# Nanobody design against a Spirosoma carrier domain-containing protein

The nanobody covered a largely helical face of a carrier domain-containing protein from Spirosoma, where acidic and nonpolar side chains lay together, along with the neighbouring loops. Every statement about binding here rests on a predicted interface, so structures and outcomes alike were computed rather than measured.

Target sequence: MTNYERAFQKLQQFLSRTFTLPYSTIAAYQQLQGTLGLSEWEFTEAVVVLETHFGVVLPDEALTPRLTVGELCTLVSQQAGIPNR

Starting nanobody: EVQLVESGGGLVQAGGSLRLSCAASGFTVSKNPMTWYRQAPGKEREWVAAIFLFEPDEYADSVKGRFTISRDNSKNTVYLQMNSLKPEDTAVYYCNVATSGRFLGRKRYWGQGTQVTVSS

The predicted pose of the binder on its target:
Amino acid sequence: MTNYERAFQKLQQFLSRTFTLPYSTIAAYQQLQGTLGLSEWEFTEAVVVLETHFGVVLPDEALTPRLTVGELCTLVSQQAGIPNR
Amino acid sequence: EVQLVESGGGLVQAGGSLRLSCAASGFTVSKNPMTWYRQAPGKEREWVAAIFLFEPDEYADSVKGRFTISRDNSKNTVYLQMNSLKPEDTAVYYCNVATSGRFLGRKRYWGQGTQVTVSS
Repeated sequence: MTNYERAFQKLQQFLSRTFTLPYSTIAAYQQLQGTLGLSEWEFTEAVVVLETHFGVVLPDEALTPRLTVGELCTLVSQQAGIPNR
Repeated sequence: EVQLVESGGGLVQAGGSLRLSCAASGFTVSKNPMTWYRQAPGKEREWVAAIFLFEPDEYADSVKGRFTISRDNSKNTVYLQMNSLKPEDTAVYYCNVATSGRFLGRKRYWGQGTQVTVSS
């Protein structure tokens, strides 16, 4: 699996477990704070969950209010690079 | 202003225990996810543990069962209880917060770190 796919899968698991959302309702084009309705605090926790899973720290300026699921996963995959941990 | 001050590091024999503290100011630890990272000489920084608002506490595989993250909201402090310490745990330990909301802004803050040295 690519790092993007691993990030997406982890984010789906977080959203499904924490907010009781079915996997089928989570798509890359959806805005985390907009369409999915995450608060500032929920959005921040989603970011930290991915950061800790991949061992990365995302740049703060890239984390905009309109960020989508797909864009977050892309950011994580770019910071993680090819996994060789 | 946001500040994090780690303490509690030191020299300990293998099998021993230490408790690290991360005293926070400028935000409340109960409203922000907080993490511990460590960096050994010549190695990249690695994640150790996280305490979340909505998720269970999480740990790196290498420390699971030995380390416990906790917080004391009355002291605005996060702890890392480290038991059954190994020489491989030798590193500088850093705490980290990711802030939220329009008053503090979305930003990451790091402490200065505290040295942990585990001898055999």

Residues are numbered sequentially along each chain, not by an antibody scheme. Replacements were always in the nanobody, and each step was built on and compared with the current lead, the best design up to that point.

Step 1. L53V, in CDR2, was favored by the calculation and became the current lead. Leu53 had rested against target Glu45 and hydrogen-bonded to it through the backbone. Valine kept only the hydrogen bond, so the contacts did not explain the gain.

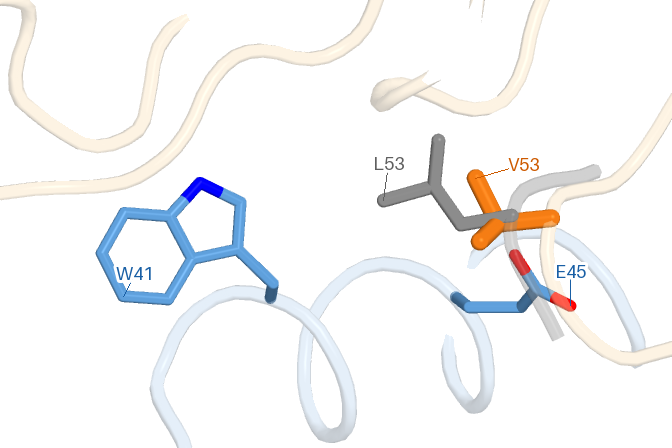
L53V beside target Trp41 and Glu45, with the old side chain in gray, the new one in orange and target residues in blue. In every panel, a dashed line is a polar contact in that particular model; the text goes by what most predictions agree on, which may be fewer bonds.

Step 2. K31D, in CDR1, left predicted binding about the same and was not kept. Lysine and aspartate both only grazed target Trp41, which probably made their charge unimportant. Elsewhere, nanobody Trp110 gained contact with target Val57.

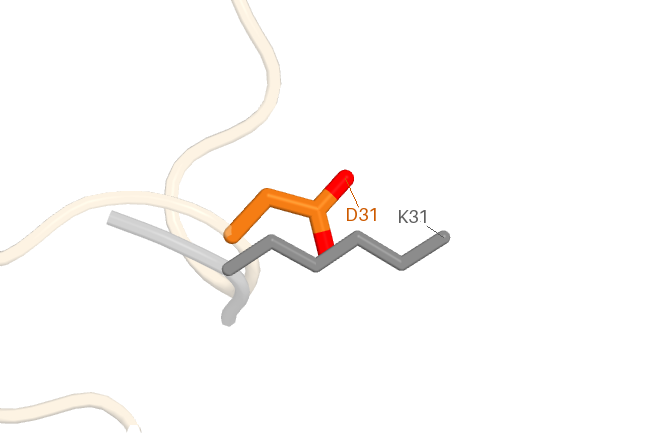
K31D, with no target residue near enough to be drawn.

Step 3. With A98L, in CDR3, predicted binding was much stronger, and the replacement was carried forward. Alanine had hardly reached target Thr44 and Val48, whereas leucine packed against both and against Val47 and Leu63. The longer side chain appeared to fill a hydrophobic patch. Nanobody Arg106 also gained a salt bridge to target Glu40, and nanobody Arg108 a hydrogen bond to the backbone of target Leu58.

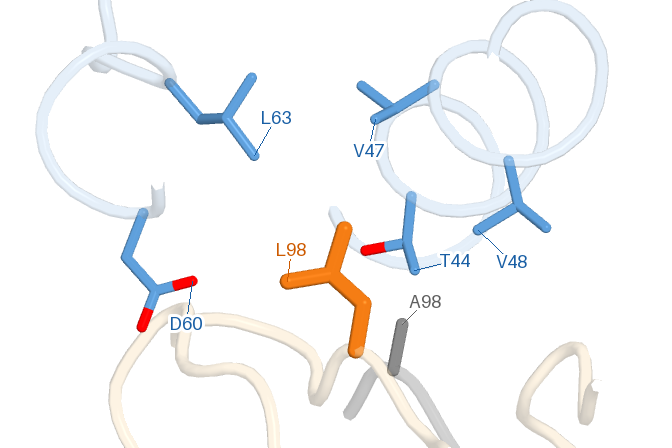
A98L among target Thr44, Val47, Val48, Asp60 and Leu63.

Step 4. K31P/S100I/R108Y, spanning CDR1 and CDR3, was strongly disfavored by the calculation and was dropped. Pro31 settled against target Trp41, and Ile100 added target Thr44 to serine's contacts. Tyr108 packed broadly, but exchanged arginine's salt bridge to target Glu51 for a hydrogen bond and lost the backbone hydrogen bond to target Asp60. Removing a positive charge beside two acids may have been costly, though no replacement was tested alone.

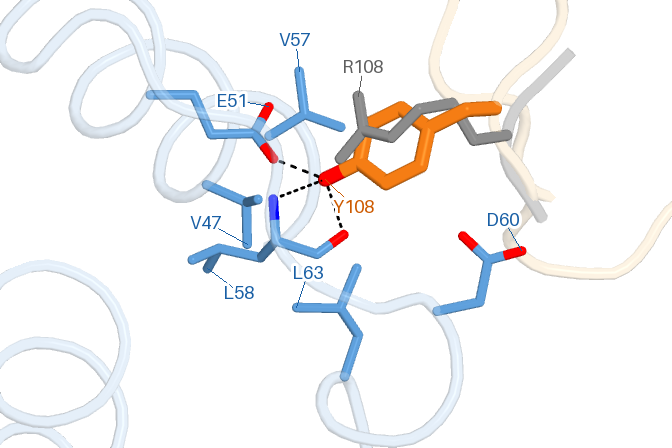
R108Y with target Val47, Glu51, Val57, Leu58, Asp60 and Leu63.

Step 5. F52Q, in CDR2, made predicted binding much weaker, and the current lead stood. The phenylalanine ring had lain across target Glu45, Val48 and Val49, which glutamine merely brushed. A flexible polar side chain was probably a poor cover for the two valines, and new contacts elsewhere did not compensate.

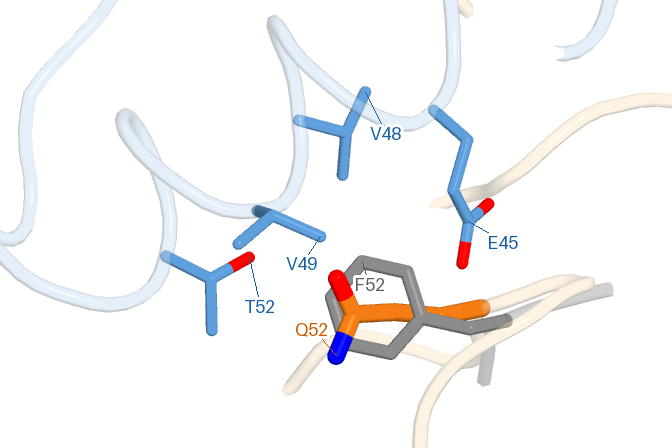
F52Q facing target Glu45, Val48, Val49 and Thr52.

Step 6. The calculation was essentially indifferent to N32Y, in CDR1, which was set aside. Asparagine had no steady partner, while tyrosine packed against target Trp41. Nearby, nanobody Arg106 lost hydrogen bonds to target Gln33 and Leu63 but gained one to the backbone of Glu40, so gains and losses may have cancelled.

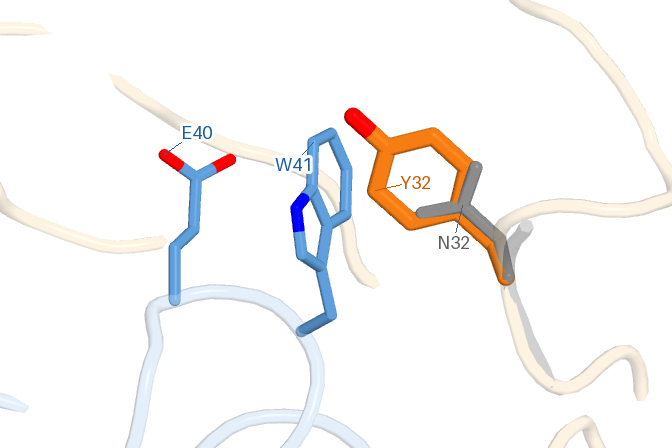
N32Y near target Glu40 and Trp41.

Step 7. L98V gave much weaker predicted binding, so leucine stayed. Valine still met target Thr44 and Val48 but fell short of Val47 and Leu63, suggesting that the patch required reach as well as hydrophobicity. The contacts of nanobody Arg108 with target Leu58 and of nanobody Trp110 with target Val57 also disappeared.

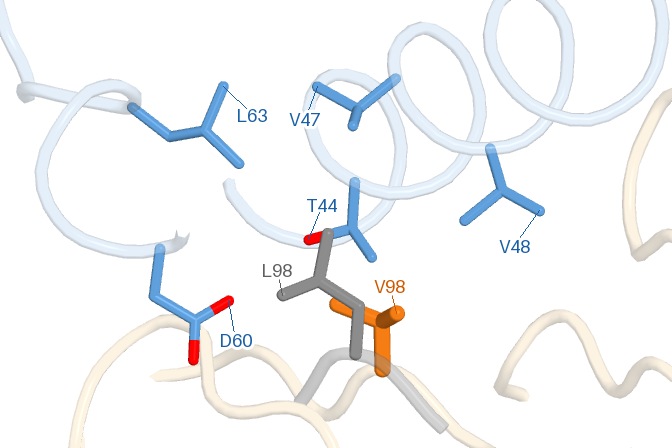
L98V with target Thr44, Val47, Val48, Asp60 and Leu63.

Step 8. E58D, in CDR2, had no clear effect on predicted binding and was not adopted at this step. Neither acid made steady contact with the target, so shortening the side chain had little to disturb.

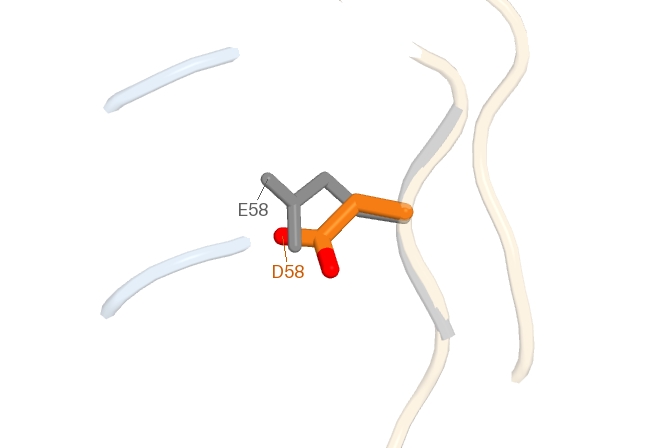
E58D, with no target residue close enough to appear.

Step 9. The calculation strongly disfavored F52Y/F54Y/T99L, in CDR2 and CDR3, and it was discarded. Tyr52 kept phenylalanine's packing and added a hydrogen bond to target Thr52. Tyr54 held target Glu42 and Glu45 but lost Trp41, and Leu99 gave up threonine's light touch on target Thr44. Accommodating two new hydroxyl groups may have carried a cost, but the loss could not be assigned to any one replacement.

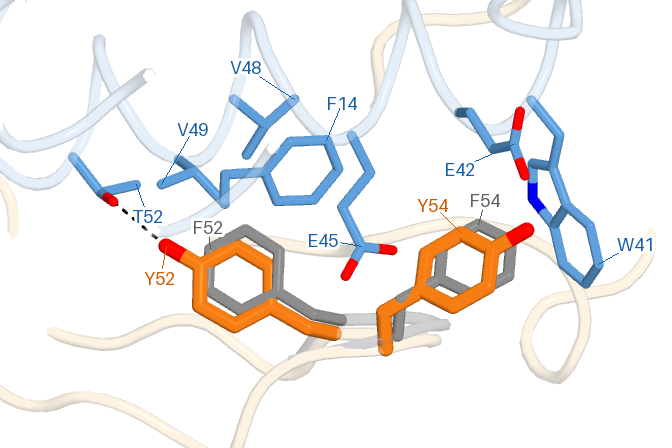
F52Y and F54Y with target Phe14, Trp41, Glu42, Glu45, Val48, Val49 and Thr52.

Step 10. Predicted binding was stronger with E58D/S100P/R106Y, in CDR2 and CDR3, and all three entered the current lead. Asp58 remained out of contact, and Pro100 rested on target Glu40 and Trp41 as serine had. Tyr106 gave up arginine's salt bridge to target Glu40 and its hydrogen bond to the Leu63 backbone, but kept the bond to Gln33 and packed against Glu40, Phe43, Thr44 and Leu63. The ring may have suited this partly nonpolar surface, and proline may have stiffened the loop. E58D alone had been neutral, which pointed to the CDR3 pair without separating them.

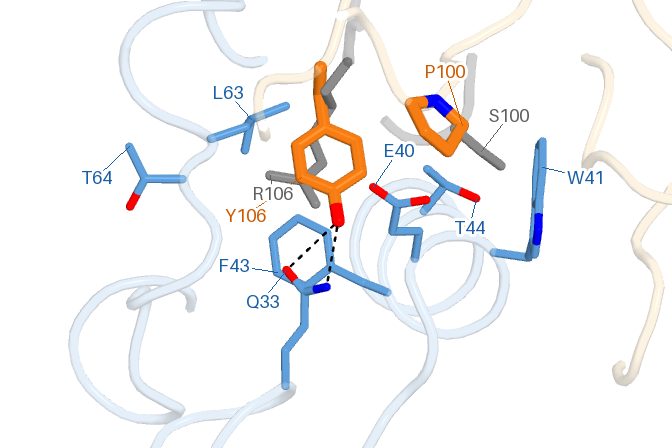
R106Y and S100P with target Gln33, Glu40, Trp41, Phe43, Thr44, Leu63 and Thr64.

Step 11. N32Y, made on the new current lead, left predicted binding about level and was not retained. Tyrosine turned asparagine's glancing contact with target Trp41 into full packing, but covering more of that ring again brought no evident benefit.

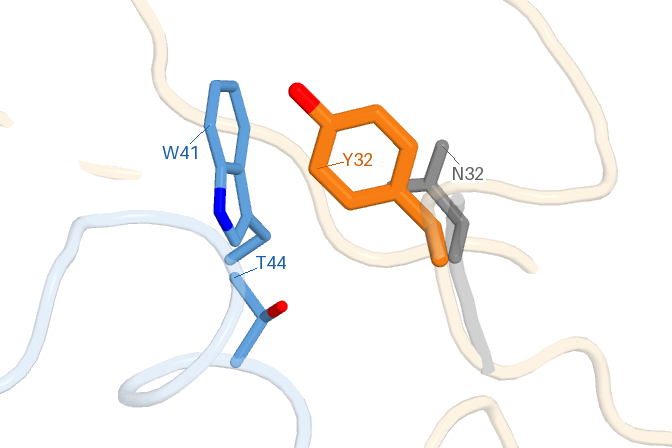
N32Y beside target Trp41 and Thr44.

Step 12. E55A, in CDR2, was neither favored nor disfavored by the calculation, and glutamate stayed. Alanine lost the salt bridge to target Arg17 and the hydrogen bond to Thr18, while keeping contact with Phe14 and the backbone hydrogen bond to Glu45. The lost polar contacts apparently contributed little, perhaps because water competed for them.

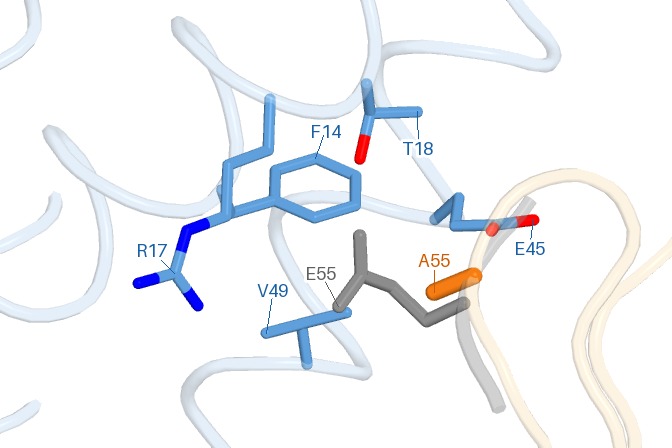
E55A with target Phe14, Arg17, Thr18, Glu45 and Val49.

Step 13. After K31D, predicted binding was again about the same, and the current lead was unchanged. Both side chains only skimmed target Trp41. Framework Glu44 of the nanobody gained contacts with target Pro83 and Asn84, near the chain's end, to no apparent advantage.

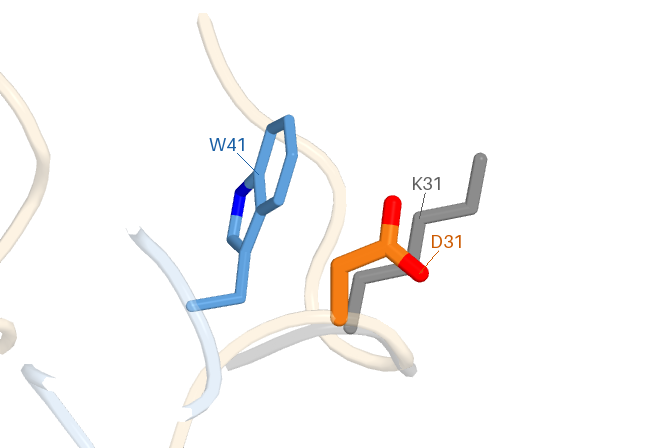
K31D near target Trp41.

Step 14. E55R made little difference to predicted binding and was not carried forward. Arginine lost glutamate's bonds to target Arg17 and Thr18 and put a positive charge close to Lys10 and Arg17. Like alanine, it retained the Phe14 contact and the backbone bond to Glu45, suggesting that charge mattered little here.

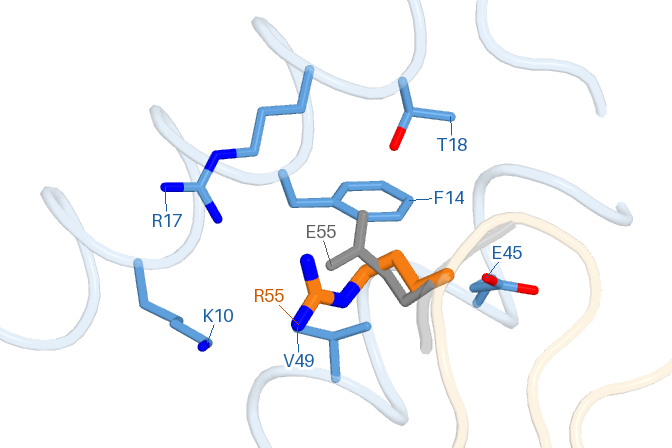
E55R with target Lys10, Phe14, Arg17, Thr18, Glu45 and Val49.

Step 15. L98P was heavily disfavored by the calculation and was rejected. Like valine, proline touched target Thr44 and Val48 but missed Val47 and Leu63, and it may also have constrained the backbone. Nanobody Tyr106 and Arg108 lost their hydrogen bonds to target Gln33 and Leu58, respectively.

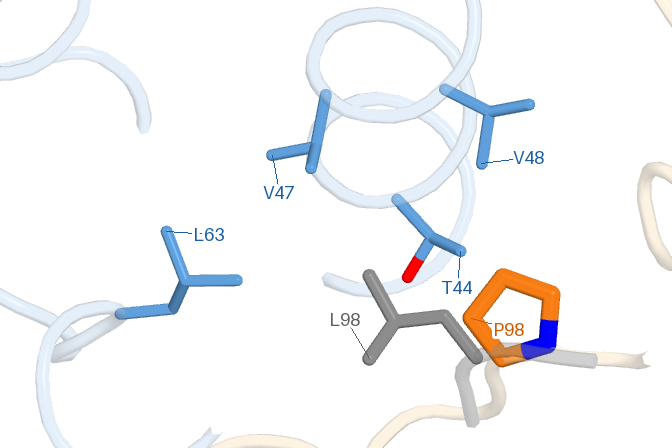
L98P among target Thr44, Val47, Val48 and Leu63.

Step 16. With L104V, in CDR3, predicted binding was roughly unchanged, so the current lead remained. Valine sat more closely against target Pro65 than leucine had, but this small loop contact seemed to count for little.

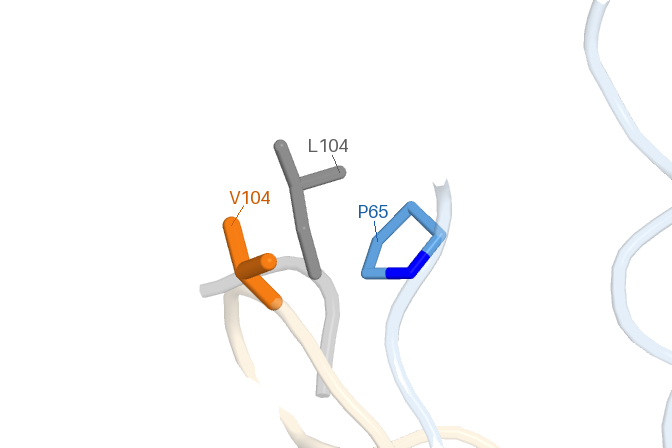
L104V beside target Pro65.

The best design was the one from step 10, carrying L53V/E58D/S100P/R106Y together with A98L. Its predicted binding was much stronger than that of the starting nanobody, and its interface was modelled with confidence.

Final nanobody: EVQLVESGGGLVQAGGSLRLSCAASGFTVSKNPMTWYRQAPGKEREWVAAIFVFEPDDYADSVKGRFTISRDNSKNTVYLQMNSLKPEDTAVYYCNVLTPGRFLGYKRYWGQGTQVTVSS

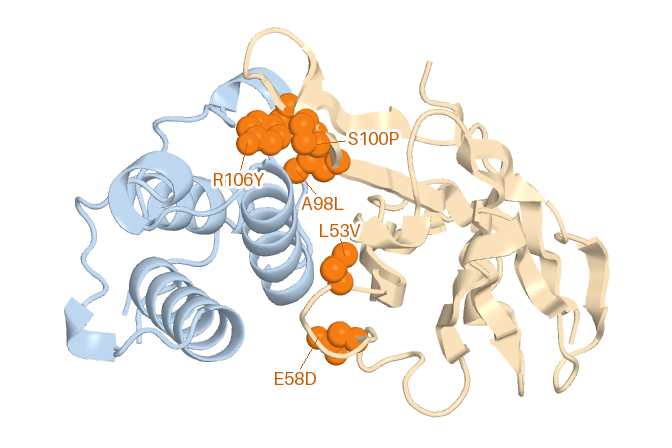
The final complex, with the target in pale blue, the nanobody in pale orange and the side chains that differ from the start as orange spheres.

Against this target, the predictions favored covering the nonpolar parts of the helical face. Nanobody position 98 needed a hydrophobic side chain long enough to reach target Val47 and Leu63, with leucine far ahead of alanine, valine and proline. Position 52 did best with phenylalanine over target Val48 and Val49, and valine was preferred to leucine at 53. Pro100 and Tyr106 were favored in combination around target Glu40.

The best design also retained CDR2 backbone hydrogen bonds to target Glu45, Arg108 paired with target Glu51, and framework aromatics against target Val57 and Thr52, although their separate contributions were not tested. Nanobody positions 31, 32, 55, 58 and 104 tolerated the single replacements tried without gaining from them. The predictions argued against a short side chain at 98 or glutamine at 52 and, less certainly because they came only in combinations, against tyrosines at 52 and 54 or the loss of Arg108.